# An antibody Fv against a DUF4219 domain-containing protein

Target, a DUF4219 domain-containing protein from Peronospora matthiolae (possibly one domain of it): MSPKNDSGFKVEPFDGSNYGLWSYKMKMYLMSKGLWGAIAGDETTSAAKEQQAHAAIVLNLRDSQLMHVIDSATAREAWGRLARFHHSHDMANRLC

Starting Fv: VH: QVQLVQSGAEVKKPGSSVKVSCKSSGGSISKRAFSWVRQAPGQGLDWMGGIDLVYDTIAYAQKFQGRVTISADIFSNTAYMELNSLTSEDTAVYFCARLRGNNTIPAMAVWGQGTTVTVSS VL: QSALTQPPAVSGTPGQRVTISCSGSDSNIGDMYVNWYQQFPGTAPKLLIYSNNKRPSVVPDRFSGSKSGTSASLAISGLQSEDEAEYYCAAWDIYLQEAVFGGGTQLTVL

The predicted pose of the binder on its target:
Amino acid sequence: MSPKNDSGFKVEPFDGSNYGLWSYKMKMYLMSKGLWGAIAGDETTSAAKEQQAHAAIVLNLRDSQLMHVIDSATAREAWGRLARFHHSHDMANRLC
Amino acid sequence: QVQLVQSGAEVKKPGSSVKVSCKSSGGSISKRAFSWVRQAPGQGLDWMGGIDLVYDTIAYAQKFQGRVTISADIFSNTAYMELNSLTSEDTAVYFCARLRGNNTIPAMAVWGQGTTVTVSS
Amino acid sequence: QSALTQPPAVSGTPGQRVTISCSGSDSNIGDMYVNWYQQFPGTAPKLLIYSNNKRPSVVPDRFSGSKSGTSASLAISGLQSEDEAEYYCAAWDIYLQEAVFGGGTQLTVL
């Protein structure tokens, strides 16, 4: 038996395309696991939840995206680096 | 119960540096996070940077990147902020603040009394 | 200019309910928790509201915070003369990777 039954809620690993959709789904996933507080600044975030949020983000990245976050110390730092790199690119694509 | 006591007022010449200390009493700085915020006369609050002693990370606001150094000494229970290449625009009250809780939330719950730094020729 | 926009001044009379607005963006108020600080002249700021709408135990329950979309609001019910102070909103900006403050709102009690 799989230790985790998550059949309806999978996030495709991020390969650098369609950041807007990936980040939305990833945020919803983190919220569903009670982990979004690590990014948003929830004062009740434990060290364990911080580590879980950080790992969830990083392990959902294809190798091409890992270089942006490889030396991040926290989930919020990793999330922010992806947002900075991809936000401008995503906006430019929408305008085209 | 926890108090942050900052070093005394300083008068500096343009081009020099200042290092402000922030000593914690009533609790260890280990596994805590701190911010530095300044306020020029009659102006608003300006976040300079912070240090997270849980993850040993330091962040600086882009406005101060390259001029500010934030550090801490767990032995002396003291956090520090050093600002280099001072100009008259750096005249301000400098505050240290400890973030809320045992995690990395950016809410600044405990504030030092402030350190007035005056930069004049 | 401040990344978060507040009105520079708000006024009210004792007993009135006043609100102070704070406008930001998706990268700060939209995704991050909002904090509010109260500052009297010549003193350090004091944490008034954290995590959008939570109060430290020493803060009276007539202070409340809320957030909707990319905007936040501080409400003060039962306004008292002692509430005359400067009020700042603040949030982490995920894109800038730094804390940002509003420009401050001076509350005058008439």

The target site combined an acidic loop, Gly41 to Thr45, with helical surfaces bearing Lys27, Trp36, Arg76, Trp79 and Arg84. The antibody's CDR-H3 and CDR-L1 met the loop, while CDR-L3 lay along the Arg76 helix. Residues are numbered sequentially along each chain, not by an antibody scheme.

All structures and binding outcomes here are computed predictions; none came from an assay. Each variant was made from, and compared with, the incumbent, meaning the best design so far.

## Around the acidic loop

Heavy-chain Arg100Tyr + Ile105Trp with light-chain Asp31Gln + Trp92Arg gave a much poorer predicted binder. It could not be placed reliably on the target. Originally, heavy-chain Arg100 and Ile105 had rested on target Glu43 and Gly41, light-chain Asp31 had formed a salt bridge with target Lys27, and light-chain Trp92 had lain against target Arg76. Removing charges that complemented the target and putting one arginine beside another could both have hurt.

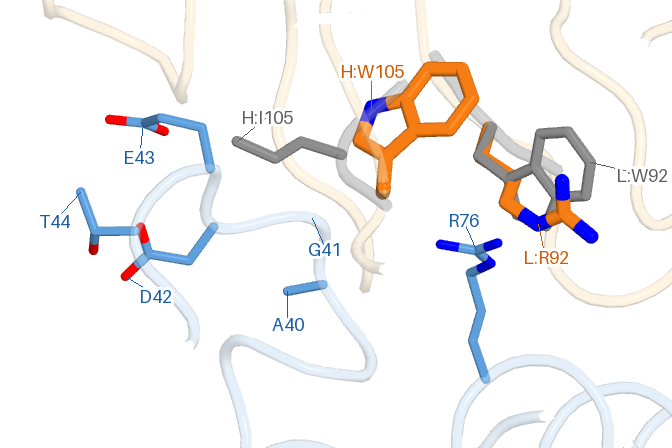
Heavy-chain Ile105Trp and light-chain Trp92Arg near target Gly41 and Arg76, with old side chains gray, new ones orange and target residues blue. Throughout, dashed lines are the polar contacts of just the one model drawn; only those that persist from model to model count as bonds in the text.

Light-chain Tyr33Lys + Lys54Asn + Tyr95Ser was predicted to weaken binding greatly, leaving no trustworthy model of the complex. Light-chain Tyr33 had covered target Ala40 to Asp42, and light-chain Tyr95 had covered target Arg84 and His87, whereas light-chain Lys54 had no steady partner. Losing both broad aromatic surfaces was a plausible cause.

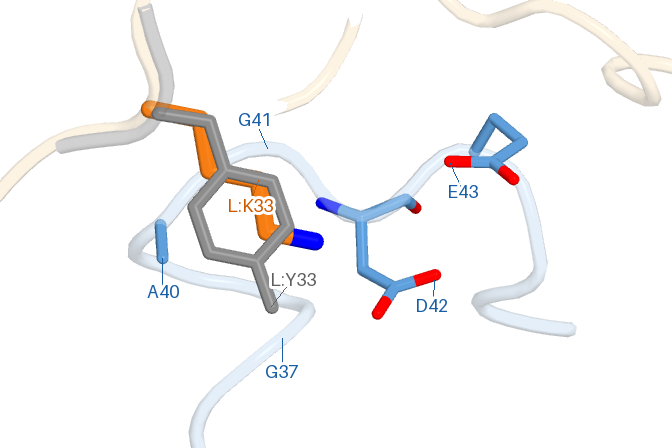
Light-chain Tyr33Lys, laid onto the earlier design's pose, beside target Ala40 to Glu43.

Heavy-chain Thr57Ser + Pro106His produced a poorer predicted binder. The serine, like the threonine, only grazed the target, while the histidine pressed against target Gly41 and Glu43. Nearby, heavy-chain Asn103 traded its contacts with target Asp42 and Glu43 for a hydrogen bond to target Arg76, suggesting that the larger ring had displaced it.

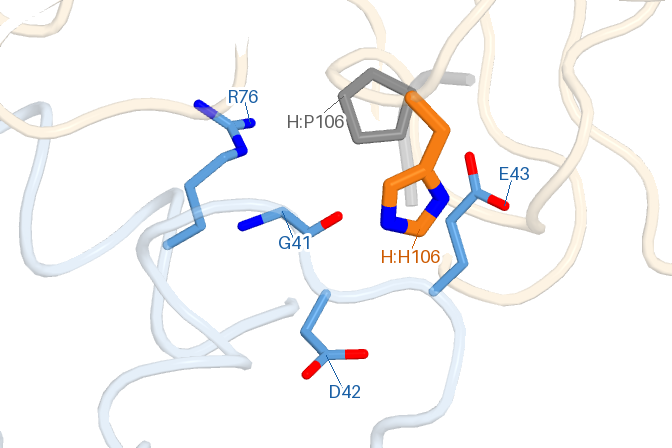
Heavy-chain Pro106His with target Gly41, Glu43 and Arg76.

Heavy-chain Leu99Asp + Pro106Ala with light-chain Leu96Phe was predicted to strengthen binding, and became the incumbent. The alanine settled against target Gly41, which the proline had only brushed; a glycine leaves room for such close approach. Heavy-chain position 99 still had no steady target contact, and light-chain position 96 lost its backbone hydrogen bond to target Arg84. The snugger fit may have helped, but no edit was isolated.

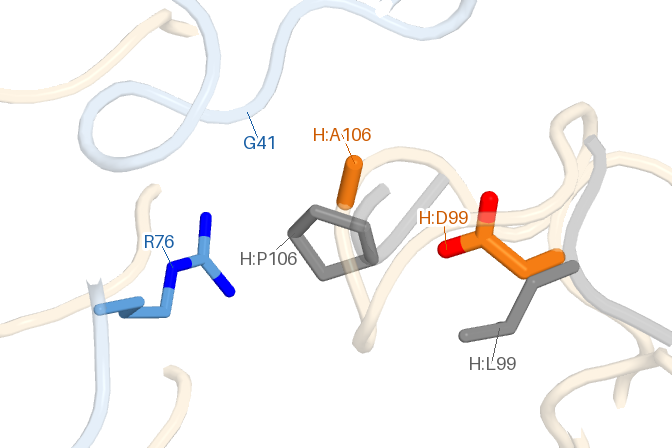
Heavy-chain Pro106Ala + Leu99Asp with target Gly41 and Arg76.

## The helical faces and the rim

With light-chain Ser51Asn + Ile94Thr + Gln97Asp, the Fv was a much poorer predicted binder and found no dependable pose. In the incumbent, light-chain Ser51 hydrogen-bonded to target Glu43, light-chain Ile94 lay across target Arg76, Trp79 and Gly80, and light-chain Gln97 also met target Gly80. Threonine offers less nonpolar surface than isoleucine, which may have mattered beside the tryptophan.

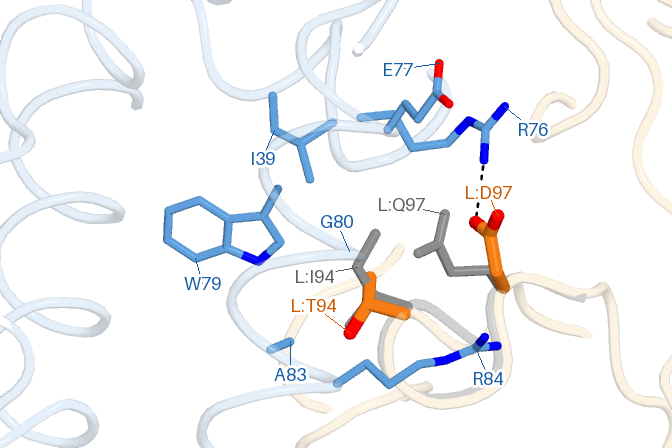
Light-chain Ile94Thr + Gln97Asp with target Arg76, Trp79 and Gly80.

Light-chain Asp31Glu + Ser51Ala + Ile94Tyr was predicted to weaken binding. The glutamate still touched target Lys27 and Trp36 but lost the salt bridge, so keeping the charge did not keep the geometry. The alanine, lacking a hydroxyl, gave up the hydrogen bond to target Glu43. The tyrosine reached target Ala83 but left target Arg76.

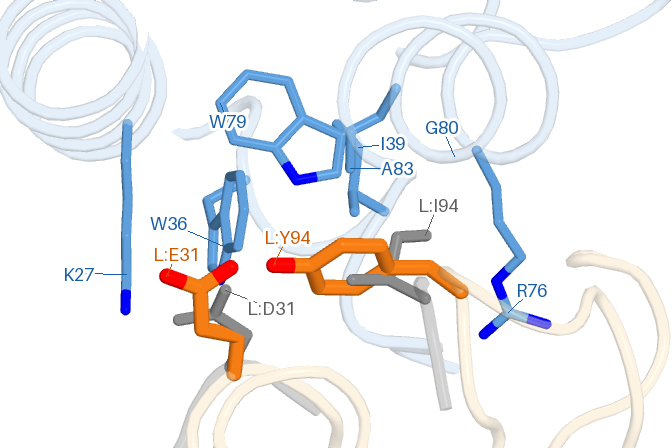
Light-chain Ile94Tyr + Asp31Glu with target Lys27, Trp36, Trp79 and Ala83.

Combining heavy-chain Tyr55Val with light-chain Asp26Gly + Tyr50Arg made a poorer predicted binder. The short valine kept target Thr74 and met Ala73, but no longer reached Glu50. Light-chain position 26 had no steady contact either way. The arginine formed a salt bridge with target Asp42, yet neighboring light-chain Ser51 lost its hydrogen bond to target Glu43, perhaps offsetting that gain.

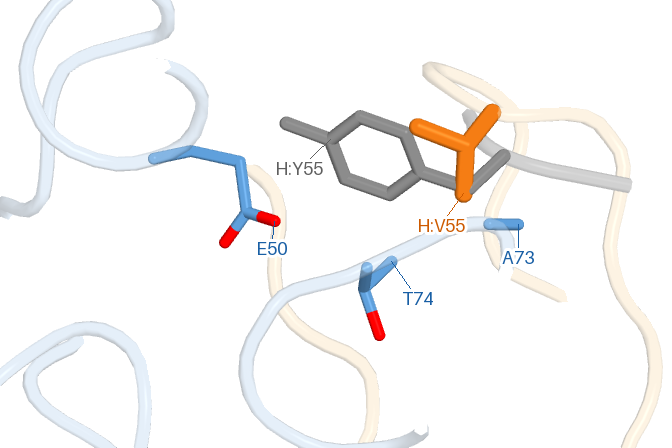
Heavy-chain Tyr55Val with target Glu50, Ala73 and Thr74.

## CDR-H3 beside target Arg76

Heavy-chain Ile105Leu + Ala106Val yielded a better predicted binder and was carried forward. The backbone hydrogen bond to target Arg76 passed from heavy-chain position 105 to heavy-chain Thr104, while the valine lost the alanine's contact with target Gly41. These contacts did not explain the gain, though CDR-H3 may have adopted a more favorable shape.

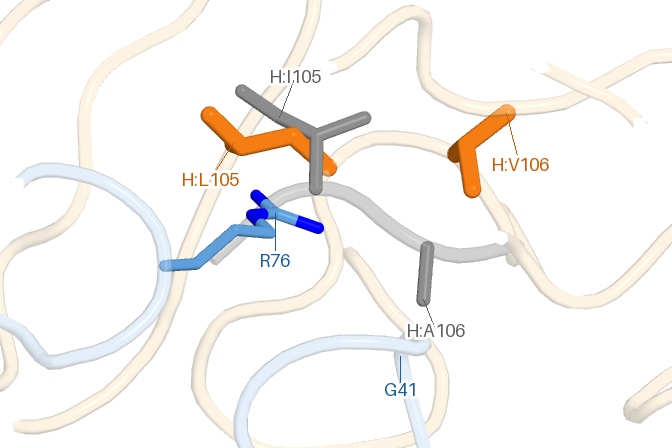
Heavy-chain Ile105Leu + Ala106Val with target Gly41 and Arg76.

Heavy-chain Thr104Gly + Leu105Phe with light-chain Trp92Leu + Gln97Asp was predicted to strengthen binding and became the incumbent. The glycine gave up most of the threonine's contacts, and neither the phenylalanine nor the aspartate steadily touched the target. Light-chain Leu92 stayed against target Arg76, as the tryptophan had.

The pose shifted, however. Heavy-chain Asn102 now rested on target Thr44, and heavy-chain Asn103 hydrogen-bonded to the backbone of target Gly37 and Ala38. Glycine's flexibility may have let the asparagines seat themselves, although the edits were not separated. Light-chain Gln97Asp had also appeared in a much poorer predicted binder, a warning against blaming every edit in a group.

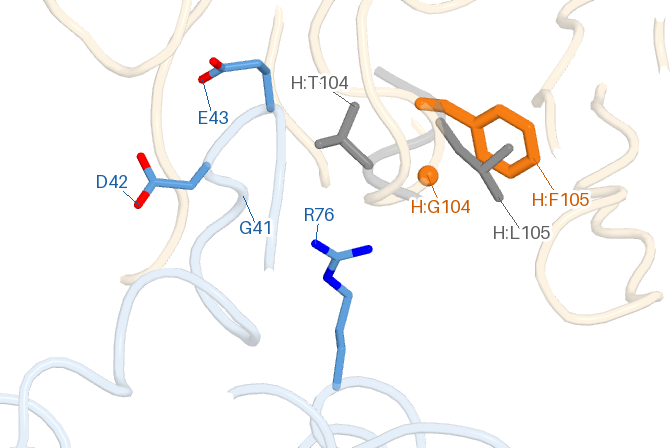
Heavy-chain Thr104Gly + Leu105Phe with target Gly41 to Glu43 and Arg76.

## The flanks of the site

Light-chain Tyr50Arg + Leu92Met gave a poorer predicted binder. The arginine added a salt bridge to the tyrosine's packing on target Glu43, while the methionine only skimmed target Arg76. Heavy-chain Asn102 lost its hold on target Thr44 and Thr45, and heavy-chain Asn103 its bond to target Gly37. Again, a new salt bridge came with losses among neighboring hydrogen bonds.

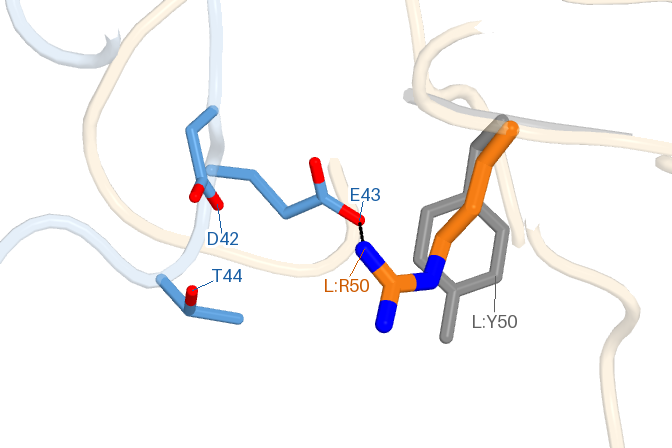
Light-chain Tyr50Arg with target Asp42, Glu43 and Thr44.

Heavy-chain Tyr55Met with light-chain Gly30Val + Ile94Thr was predicted to weaken binding sharply, and no reliable pose emerged. Heavy-chain Tyr55 had rested on target Thr74, but light-chain Gly30 and Ile94 had only lightly touched the target, near Lys27 and Trp79 respectively. Such modest contacts left the size of the drop unexplained.

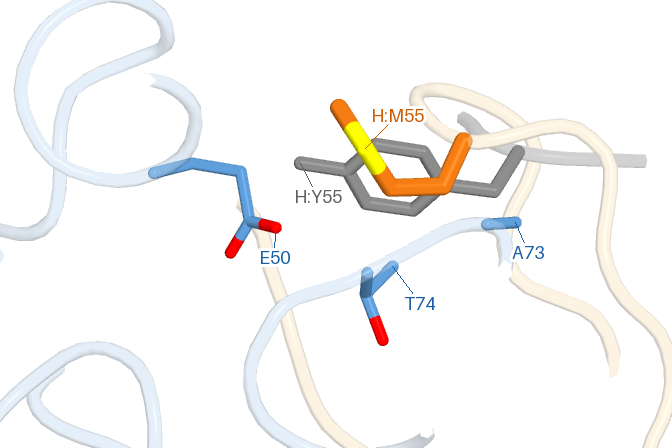
Heavy-chain Tyr55Met with target Glu50, Ala73 and Thr74.

## Along the target's loop backbone

Heavy-chain Asn103Met with light-chain Tyr50Glu was a much poorer predicted binder, with no dependable placement. Heavy-chain Asn103 had hydrogen-bonded to the backbone of target Gly37, Ala38, Asp42 and Glu43, and to target Thr45 and Arg76. Methionine cannot reproduce an amide's donating and accepting roles. The glutamate also put negative charge where the tyrosine had met target Glu43, inviting repulsion.

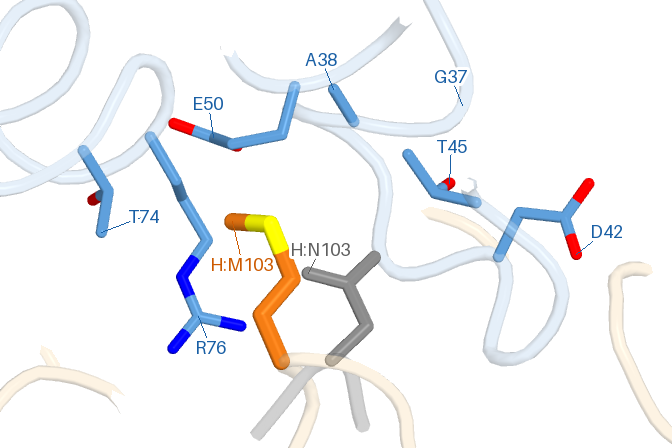
Heavy-chain Asn103Met with target Gly37, Ala38, Asp42, Thr45 and Arg76.

Heavy-chain Gly101Asn + Gly104Ala was predicted to weaken binding greatly. Where the glycines had made only glancing contact, the asparagine hydrogen-bonded to target Glu43 and the alanine's backbone to target Arg76. Between them, however, heavy-chain Asn102 and Asn103 both lost their backbone pairing with target Glu43. One or both glycines probably allowed the turn that this pairing required.

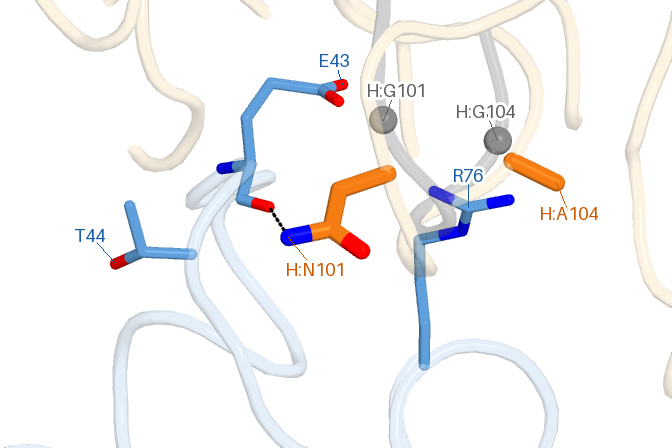
Heavy-chain Gly101Asn + Gly104Ala with target Glu43, Thr44 and Arg76.

A much poorer predicted binder resulted from heavy-chain Val106Arg with light-chain Gly30Lys + Ile94Thr. Since the pose shift, the valine had nestled against target Gly41 and Glu43; the arginine found no steady partner. The lysine gained a backbone hydrogen bond to target Lys27, and the threonine's contacts remained faint. Heavy-chain Asn102 came away from target Glu43 to Thr45, possibly because CDR-H3 could not accommodate the bulky arginine.

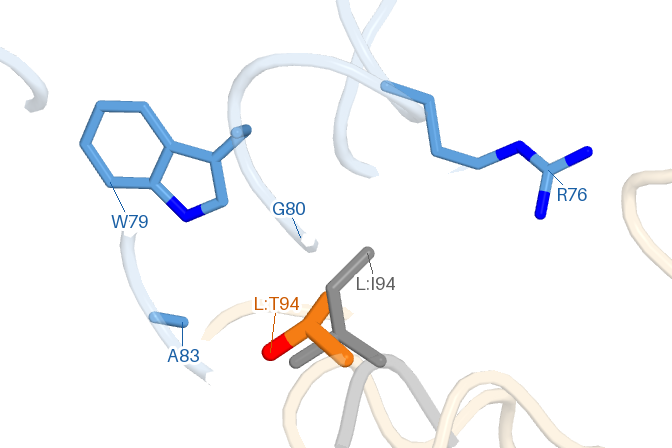
Light-chain Ile94Thr with target Arg76, Trp79, Gly80 and Ala83.

Heavy-chain Tyr55Arg + Asn103Asp with light-chain Ile94Tyr + Asp97Tyr was predicted to weaken binding substantially. The arginine kept target Thr74, and the tyrosines added packing on target Trp79, Ala83 and Arg76. Of the asparagine's hydrogen bonds, however, the aspartate kept only the one from its backbone to target Arg76. A carboxylate cannot donate to backbone carbonyls and suits an acidic loop poorly, which plausibly outweighed the added packing.

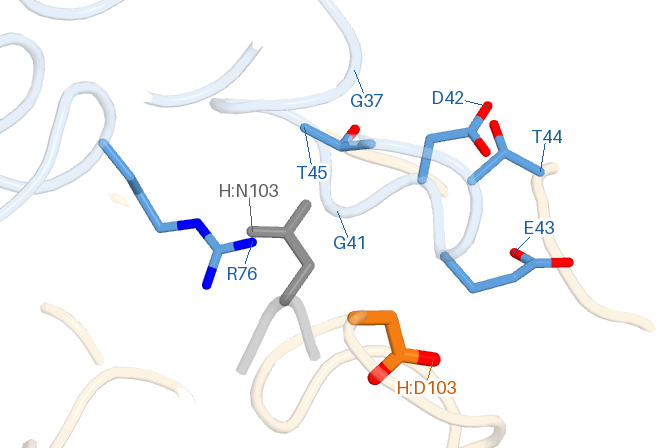
Heavy-chain Asn103Asp with target Gly37, Asp42, Glu43, Thr45 and Arg76.

Heavy-chain Asn102Arg with light-chain Ser51Gly made a much poorer predicted binder. The asparagine had followed target Glu43 to Thr45, but the arginine merely brushed Glu43. The glycine lost the serine's hydrogen bonds to target Asp42 and Glu43, and heavy-chain Asn103 lost part of its network too. Short polar side chains appeared to suit this loop better than a long positive one.

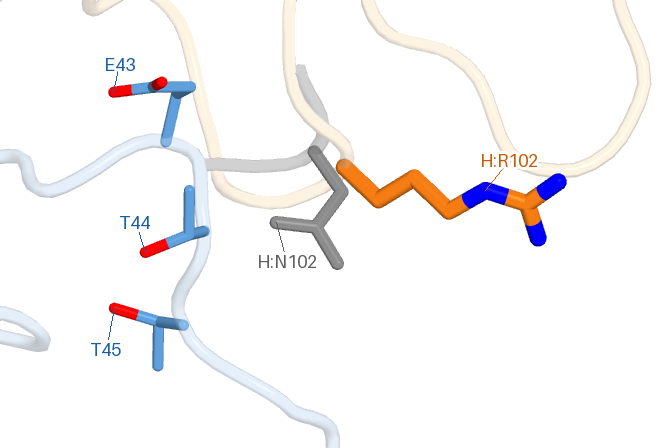
Heavy-chain Asn102Arg with target Glu43, Thr44 and Thr45.

## The whole interface

The best design carried heavy-chain Leu99Asp + Thr104Gly + Ile105Phe + Pro106Val and light-chain Trp92Leu + Leu96Phe + Gln97Asp. It was a far better predicted binder than the start, with a confidently modelled interface.

Its sequence: VH: QVQLVQSGAEVKKPGSSVKVSCKSSGGSISKRAFSWVRQAPGQGLDWMGGIDLVYDTIAYAQKFQGRVTISADIFSNTAYMELNSLTSEDTAVYFCARDRGNNGFVAMAVWGQGTTVTVSS VL: QSALTQPPAVSGTPGQRVTISCSGSDSNIGDMYVNWYQQFPGTAPKLLIYSNNKRPSVVPDRFSGSKSGTSASLAISGLQSEDEAEYYCAALDIYFDEAVFGGGTQLTVL

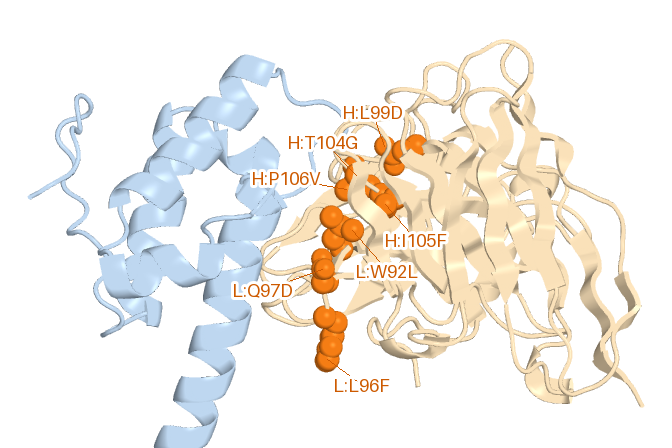
The final complex, with the target pale blue, the binder pale orange and side chains that differ from the start as orange spheres.

Above all, the predictions favored hydrogen bonding to the target's backbone from Gly37 to Thr45. That called for asparagines at heavy-chain 102 and 103, flanking glycines at 101 and 104, and a compact nonpolar residue at 106. Light-chain Ser51 and Lys54 supplied a hydroxyl and a positive charge for target Asp42 and Glu43, with light-chain Tyr33 and Tyr50 packing alongside.

Farther out, the favored design held target Lys27 with light-chain Asp31, target Arg76 with nonpolar light-chain Leu92, target Arg84 and His87 with aromatic light-chain Tyr95, and target Thr74 with heavy-chain Tyr55.

Because edits always came in groups, the cautions are inferences. The predictions disfavored histidine or arginine at heavy-chain 106, charge at light-chain 50, threonine or tyrosine in place of light-chain Ile94, and new contacts gained at the expense of the asparagines' hold on the target's loop.